# Designing a minibinder for a Halocatena marina GIY-YIG nuclease family protein

The target is a GIY-YIG nuclease family protein from Halocatena marina. The site of interest is mostly helical, with contributions from a strand and nearby loops.

Target sequence: MEIKLPSDPTYRETARLLTESVEAEETYLYLLECERPNETVQTMIQRAESHSYYNTAPSWMEIALRAHHLVYVGQTENPIGRITTHAQGTDDAALFTRLFPPHAVRQLKRCDSRDDALRREALLRQRLNEAIEKLFAYSDLEGDENWFTTIDDSDTAGVVG

Starting minibinder, 63 residues: MTRRERAVRFLMRFLYGVFKELIKNGQVTVEQVKKFFKEKGYTKNYPDHSKELIKALEEVEKQ

The predicted pose of the binder on its target:
């Protein structure tokens, strides 16, 4: 199945989605398109090393730096707040969006549950990486095995920032 | 313009677009937006952008 990046989001539709919550703790899936700064590969790798816990560049860095399109897939109960954090690039943002700042929200969808949002986040990331040549889709769930053990019993998944 | 500065400009467009519609729908007031900006540190981190955005939203509310 071919998946295409949606057009720029309509702000009316975004506002409608955010105001339709009838229940507290709605969870949203979002897709950010991101840009590589105009820096050398070496500078970007050094920057990634300086932000990483072990001062090593992530394994996905080389693929990301070769991509023509960079997207971040995430889920959150607070999309306005979380997207603000990604755009600011503070320590509370993902390393990916600190290195490759967002410039557009391409998708925002309400999910049936937190579990549904996490499943759809992983699936969308996988489908985008498989379907669109020279696109790299990232999510914080990549390689983080803690989310699998905490999803069933934890309230921390989806709370970032 | 750096990519980070571009991301902040994207954020301004996104926040204006969302809050404009919420204000038009009567869901949010400008005073509530100001409080949200202060609570999230947006006013402190981006004072000029915050002022510009609030001013634009005040015009929307008056309509």
């Amino acid at each position: 199945m071919e998946i295409k990046l949606p057009s720029d989001p309509t702000y009316r539709e975004t506002a409608r989605l955010l105001t339709e919550s009838v229940e507290a703790e709605e969870t949203y899936l979002y897709l950010l398109e991101c840009e590589r700064p105009n820096e050398t590969v070496q500078t970007m790798i050094q920057r990634a090393e300086s932000h990483s816990y072990y001062n090593t560049a992530p394994s996905w860095m080389e693929i990301a730096l070769r991509a023509h399109h960079l997207v971040y897939v995430g889920q959150t109960e607070n999309p306005i707040g979380r997207i603000t954090t990604h755009a600011q690039g503070t320590d509370d943002a993902a390393l990916f969006t600190r290195l490759f700042p967002p410039h557009a929200v391409r998708q925002l969808k309400r999910c049936d549950s937190r579990d549904d949002a996490l499943r759809r986040e992983a699936l969308l990331r996988q489908r985008l990486n498989e379907a669109i040549e020279k696109l790299f889709a990232y999510s914080d769930l990549e390689g983080d095995e803690n989310w699998f053990t905490t999803i069933d019993d934890s309230d921390t998944a989806g709370v970032v920032g | 313009m750096t990519r980070r500065e571009r991301a902040v400009r994207f954020l301004m467009r996104f926040l204006y677009g969302v809050f404009k519609e919420l204000i038009k729908n009567g869901q949010v007031t400008v005073e509530q937006v100001k409080k949200f900006f202060k609570e999230k540190g947006y006013t402190k981190n981006y004072p000029d952008h915050s002022k510009e955005l609030i001013k634009a939203l005040e015009e929307v509310e008056k309509q």

Every structure and binding outcome here is predicted by computer, not measured. Each variant is made from the best design so far and compared with it, and only improvements are carried forward.

## Variant 1

Is this binder improved by p.Arg4Gly/p.Phe10His?

It appears not; predicted binding worsens. The binder's first helix trades a charged arginine for flexible glycine and a hydrophobic ring for a more polar one. Neither this variant nor the starting design can be placed reliably on the target, so contacts cannot explain the loss.

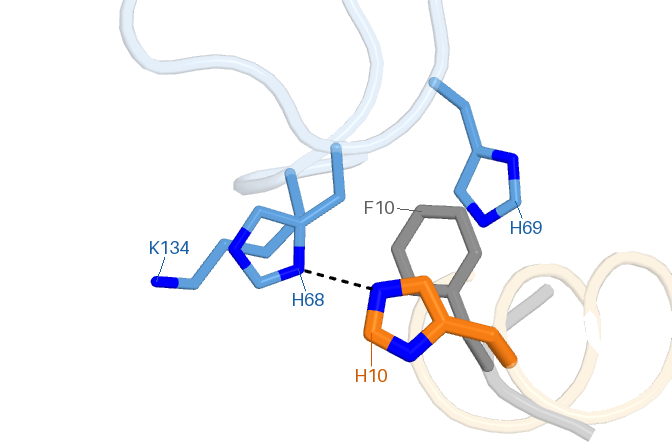
Binder p.Phe10His with target His68, His69 and Lys134, the old binder overlaid on the new pose (old side chain gray, new orange, target residues blue). Only one of the repeated predictions is pictured each time, with dashes for its possible hydrogen bonds; the text counts only contacts that most of the models share.

## Variant 2

Could you help me understand how p.Leu11Tyr affects recognition of the target?

Predicted recognition suffers. Tyrosine brings bulk and a hydroxyl to this first-helix position, which may prefer a smaller, purely hydrophobic side chain. The binder's placement is too uncertain to confirm that.

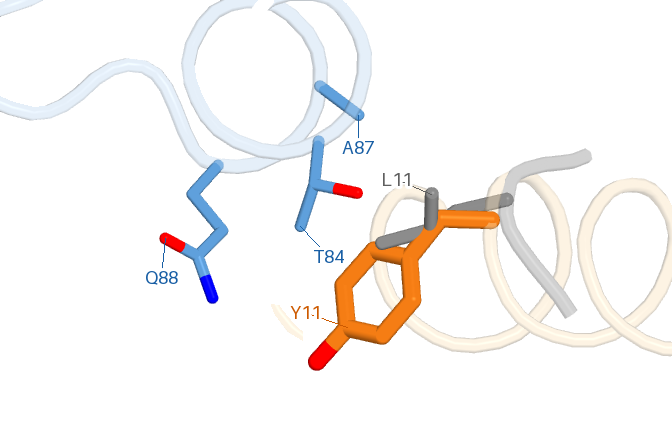
Binder p.Leu11Tyr with target Thr84, Ala87 and Gln88.

## Variant 3

Does p.Arg13Gln reduce binding to the target?

No, predicted binding holds about level. The positive charge at this first-helix position seems dispensable in the starting design, although there are no dependable contacts to examine. With nothing gained, binder Arg13 stays.

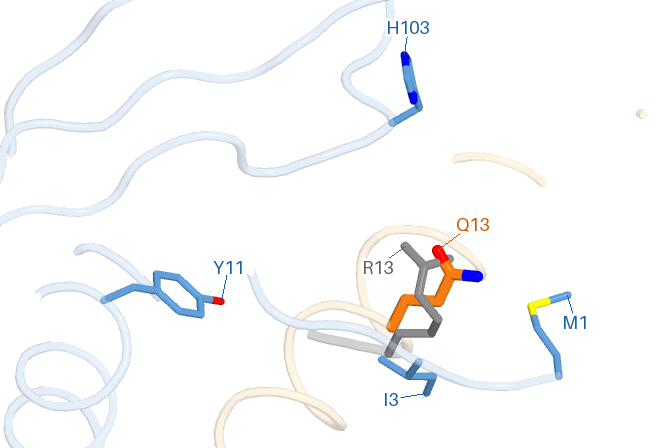
Binder p.Arg13Gln with target Met1, Ile3, Tyr11 and His103.

## Variant 4

Any binding penalty from p.Leu11Gln?

Yes, a predicted penalty. Glutamine is close to leucine in size but polar. The binding geometry remains unresolved, yet the losses with both glutamine and tyrosine suggest that polar groups suit binder position 11 poorly.

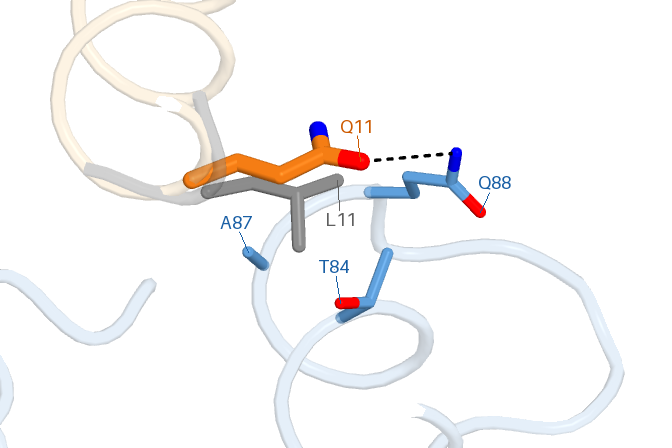
Binder p.Leu11Gln with target Thr84, Ala87 and Gln88.

## Variant 5

Is this binder improved by p.Phe14Ala?

It appears not; modelled binding worsens. Alanine cuts an aromatic side chain on the first helix back to a methyl group. Lost hydrophobic surface is a plausible cause, though no trustworthy contacts are available to show it.

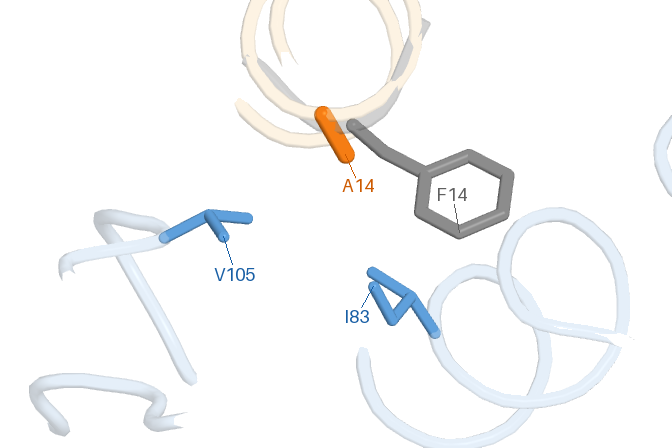
Binder p.Phe14Ala with target Ile83 and Val105, the old binder overlaid on the new pose.

## Variant 6

What does p.Leu11Tyr/p.Leu15Gly do to recognition of the target?

Recognition is predicted to suffer. The tyrosine is already unfavorable alone, and glycine in the middle of the first helix may loosen it. With the binder's position still unsettled, glycine's share of the loss is unknown.

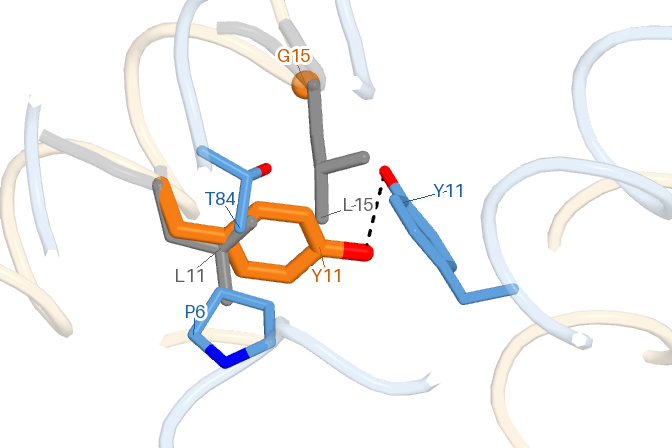
Binder p.Leu11Tyr/p.Leu15Gly with target Pro6, Tyr11 and Thr84, the old binder overlaid on the new pose.

## Variant 7

Does p.Phe14Pro reduce binding to the target?

Yes, it reduces predicted binding. No reliable placement emerges, but proline and alanine both remove the aromatic ring, which may be their shared problem. Proline also lacks the backbone NH needed for hydrogen bonding within a helix.

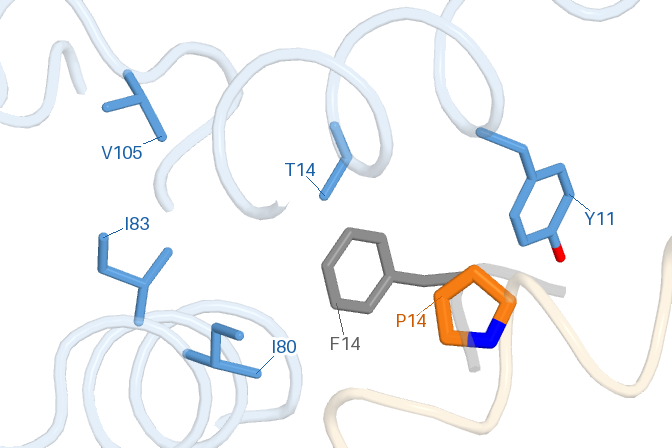
Binder p.Phe14Pro with target Tyr11, Thr14, Ile80, Ile83 and Val105.

## Variant 8

Any binding penalty from p.Ala7Phe?

Yes, a computed penalty. A large ring replaces a small, helix-favoring residue in the first helix. Crowding is possible, but that is a guess without a dependable picture of the complex.

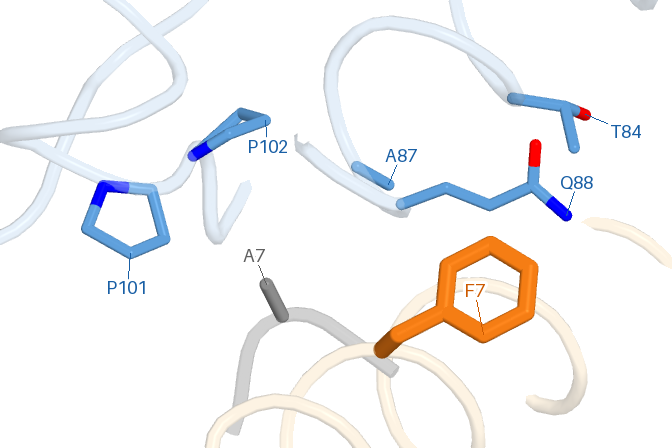
Binder p.Ala7Phe with target Thr84, Ala87, Gln88, Pro101 and Pro102.

## Variant 9

Is this binder improved by p.Glu21Leu/p.Gln27Lys?

It appears not; predicted binding worsens. The first helix loses a negative charge and the following loop gains a positive one. That shift may suit the target poorly, but the contacts are uncertain and the two edits cannot be separated. The starting design remains the best design so far.

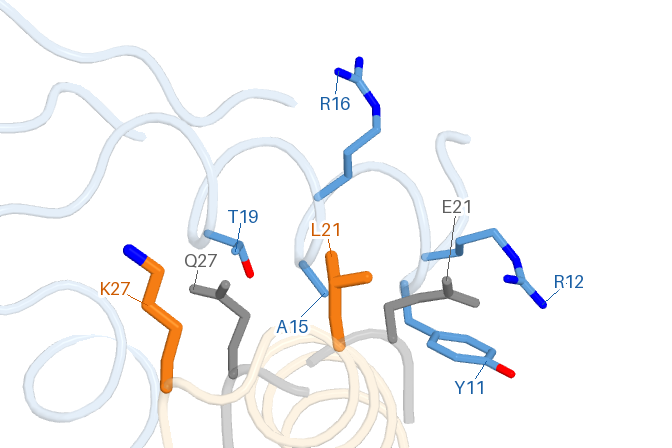
Binder p.Glu21Leu/p.Gln27Lys with target Tyr11, Arg12, Ala15, Arg16 and Thr19.

## Variant 10

Could you explain the effect of p.Arg3Tyr/p.His49Lys on recognition of the target?

Predicted recognition improves, and the binder now takes up a well-defined position. Its Tyr3, early in the first helix, rests against target Glu35, Pro37, Asn38 and Pro101 and hydrogen bonds to the Asn38 backbone. Binder Lys49, in the third helix, makes no consistent contact with the target.

Aromatic rings sit well against prolines, so tyrosine offers a plausible explanation, although an indirect contribution from lysine cannot be excluded. Both edits are carried forward.

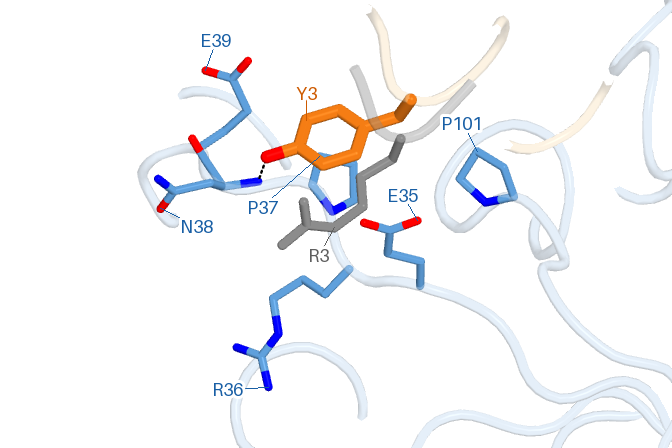
Binder p.Arg3Tyr with target Glu35, Pro37, Asn38 and Pro101 among the residues drawn.

## Variant 11

Does p.Phe10Leu reduce binding to the target?

Yes, it sharply reduces predicted binding. In the best design so far, binder Phe10 nestles among target Ile83, Ala87, Pro102, His103, Ala104 and Val105, between a helix and a strand. With leucine, the binder's placement becomes uncertain again. Hydrophobicity alone seems insufficient, and this largely nonpolar patch probably needs the broad phenyl ring to cover it.

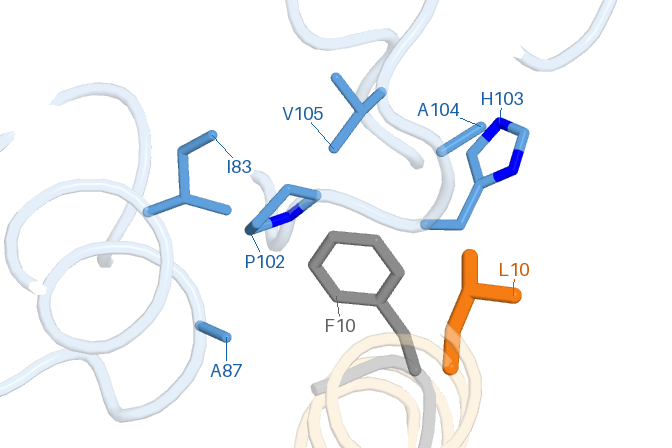
Binder p.Phe10Leu with target Ile83, Ala87, Pro102, His103, Ala104 and Val105.

## Variant 12

Any binding penalty from p.Arg4Glu/p.Phe19Tyr?

Yes, a predicted penalty. Before these first-helix edits, binder Arg4 hydrogen bonds to the backbone of target His86, Ala87, Thr97 and Arg98 and lies against Gln88 and Pro101. Binder Phe19 only grazes target Ile80. Afterwards, no clear binding arrangement survives. The charge reversal looks the more disruptive change, but this pair alone cannot establish that.

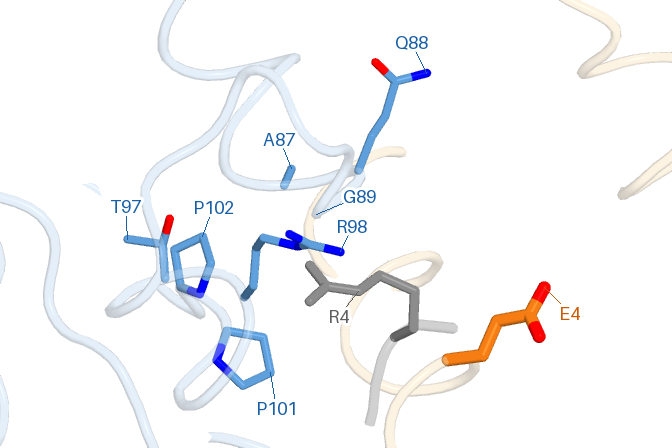
Binder p.Arg4Glu with target residues including Ala87, Gln88, Thr97, Arg98 and Pro101.

## Variant 13

Is this binder improved by p.Arg4Glu alone?

It appears not; modelled binding worsens. The binder again loses its defined position, so the charge reversal is harmful even without p.Phe19Tyr. Arginine can donate hydrogen bonds to the target's backbone carbonyls, whereas glutamate would face those oxygens with a negative charge and nothing to donate. That probably explains the loss.

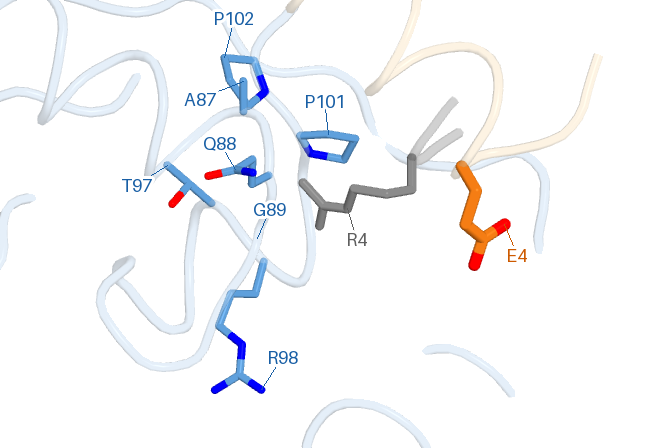
Binder p.Arg4Glu with target Ala87, Gln88, Gly89, Thr97, Arg98, Pro101 and Pro102.

## Variant 14

How does p.Phe14Ala/p.Asn45Ser affect recognition of the target?

Predicted recognition suffers greatly. Binder Phe14 normally fits against target Tyr11, Thr14, Ile83 and Val105, while Asn45, in a binder loop, just brushes target Gln88. The variant cannot be placed with confidence. Removing the ring probably leaves a gap, in keeping with the loss from p.Phe14Ala alone in the starting design, though serine may add to the larger drop here.

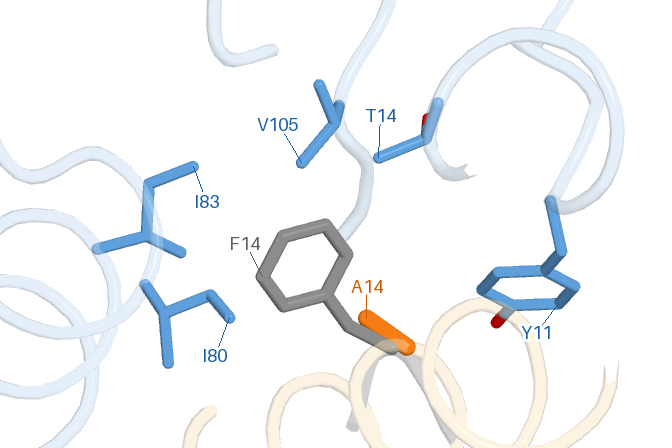
Binder p.Phe14Ala with target Tyr11, Thr14, Ile80, Ile83 and Val105, the variant overlaid on the earlier design's pose.

## Variant 15

Does p.Tyr42Phe reduce binding to the target?

No, it greatly increases predicted binding. Tyr42, in the loop after the binder's second helix, touches target Thr84 and hydrogen bonds to it. Phenylalanine lacks the hydroxyl and lies against target Gln88 instead. Elsewhere, binder Arg4 loses its hydrogen bonds to the backbone of target His86 and Thr97, and binder Phe14 loses contact with target Thr14.

These contacts do not readily explain so large a gain. Perhaps burying the hydroxyl costs more than its hydrogen bond repays. This variant becomes the best design so far.

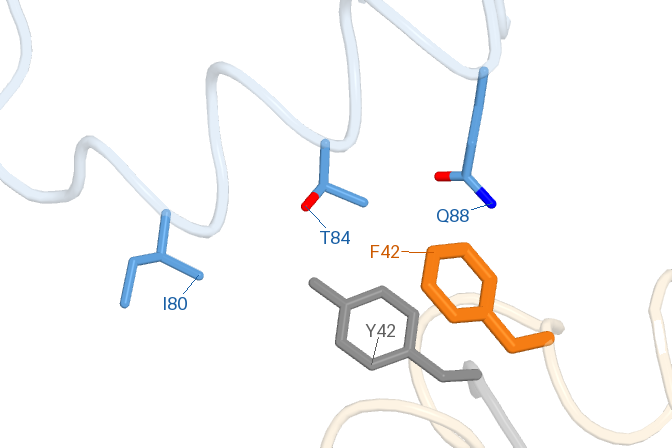
Binder p.Tyr42Phe with target Ile80, Thr84 and Gln88.

## Variant 16

Any binding penalty from p.Leu22Phe?

None is predicted, and no bonus either. Late in the first helix, binder Leu22 touches target Ala15, whereas phenylalanine reaches target Leu18, Thr19 and Ile80. Binder Arg4 also regains its bonds to the backbone of target His86 and Thr97. The surface seems to accommodate the larger ring without rewarding it, so Leu22 stays.

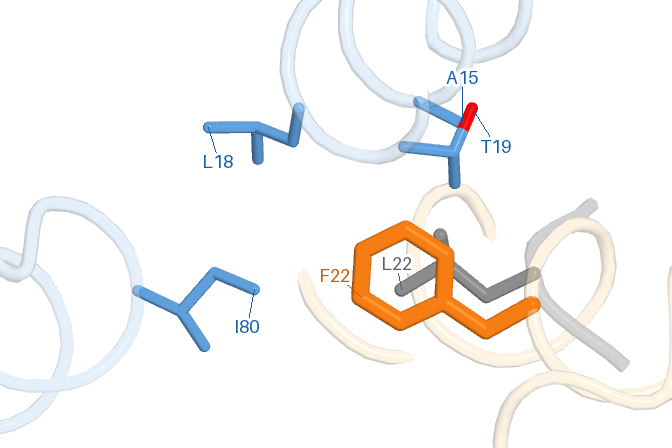
Binder p.Leu22Phe with target Ala15, Leu18, Thr19 and Ile80.

## Variant 17

Is this binder improved by p.Leu11Glu/p.Lys40Met?

It appears not; predicted binding worsens severely. Binder Leu11 sits against target Thr84 and Ala87. Glutamate keeps those contacts and adds a hydrogen bond to target Gln88. In the second helix, Met40 preserves lysine's contacts with target Gly81 and Thr84 and its backbone's bond to Gln88, but loses the hydrogen bond to target Thr85.

Other contacts shift too. Binder Arg4 bonds to the backbone of target Gln88 in place of Arg98, and binder Phe14 gains target Ile80. Binder Leu22 and Phe36 lose target Ala15 and Thr84, respectively.

Burying a charge at position 11 may be costly, consistent with the tyrosine and glutamine results, but the lost lysine bond could matter as well.

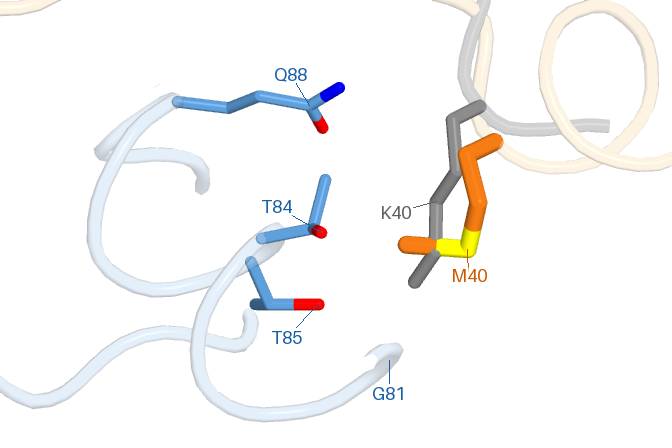
Binder p.Lys40Met with target Gly81, Thr84, Thr85 and Gln88.

## Variant 18

Could you help me understand the effect of p.Val18Ile/p.Leu22Val on recognition?

Predicted recognition looks essentially the same. On the first helix, binder position 18 keeps its contact with target Ile80 and exchanges target Thr14 for Tyr11, while position 22 still meets target Ala15. Binder Arg4 regains its bond to the backbone of target His86, but binder Phe19 leaves target Ile80 and binder Lys40 loses its bond to target Thr85. These conservative hydrophobic swaps seem tolerated together, and neither is kept.

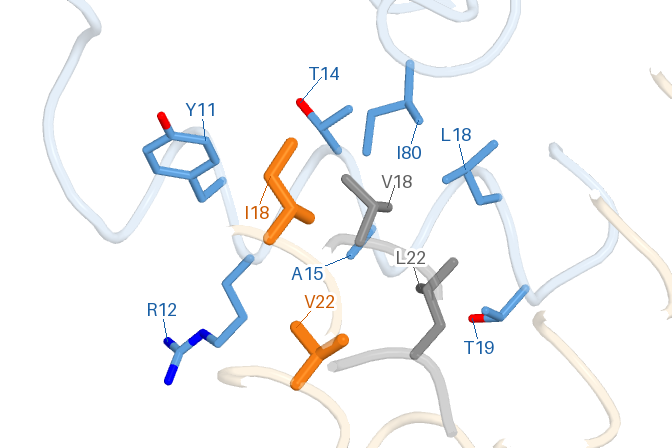
Binder p.Val18Ile/p.Leu22Val with target residues including Tyr11, Thr14, Ala15 and Ile80.

## Which design comes out best?

Variant 15 does, carrying p.Arg3Tyr/p.Tyr42Phe/p.His49Lys. Its predicted binding is far better than the starting design's, and its interface is modelled with confidence.

Final sequence: MTYRERAVRFLMRFLYGVFKELIKNGQVTVEQVKKFFKEKGFTKNYPDKSKELIKALEEVEKQ

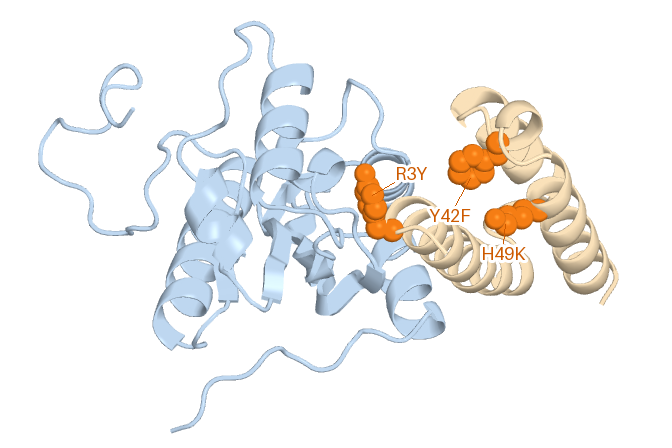
The whole final complex, with the target pale blue, the binder pale orange and the side chains that differ from the start as orange spheres.

## What does this target want from a binder?

The predictions favor a hydrophobic face on the binder's first helix. Phe10 covers target Ile83, Ala87 and Pro102 through Val105, Phe14 meets target Ile83 and Val105, and Leu11 lies on target Thr84 and Ala87. At the start of that helix, they favor Arg4 as a hydrogen bond donor to the backbone of target Ala87 and Arg98. Binder Tyr3, tested only alongside Lys49, rests on target Pro37 and Pro101 and, in the final design, hydrogen bonds to target Arg47.

At binder position 42, beside target Gln88, phenylalanine is strongly preferred to tyrosine. Binder Lys40 bonds to target Thr85, and salt bridges join binder Arg6 to target Glu35 and binder Glu21 to target Arg12, though no variant isolates their value. Binder positions 18 and 22 accept the other hydrophobic residues tried, without benefit.

Within the binder, the predictions argue against removing the rings at positions 10 and 14, reversing the charge at 4, putting polar groups at 11 or placing a bulky ring at 7.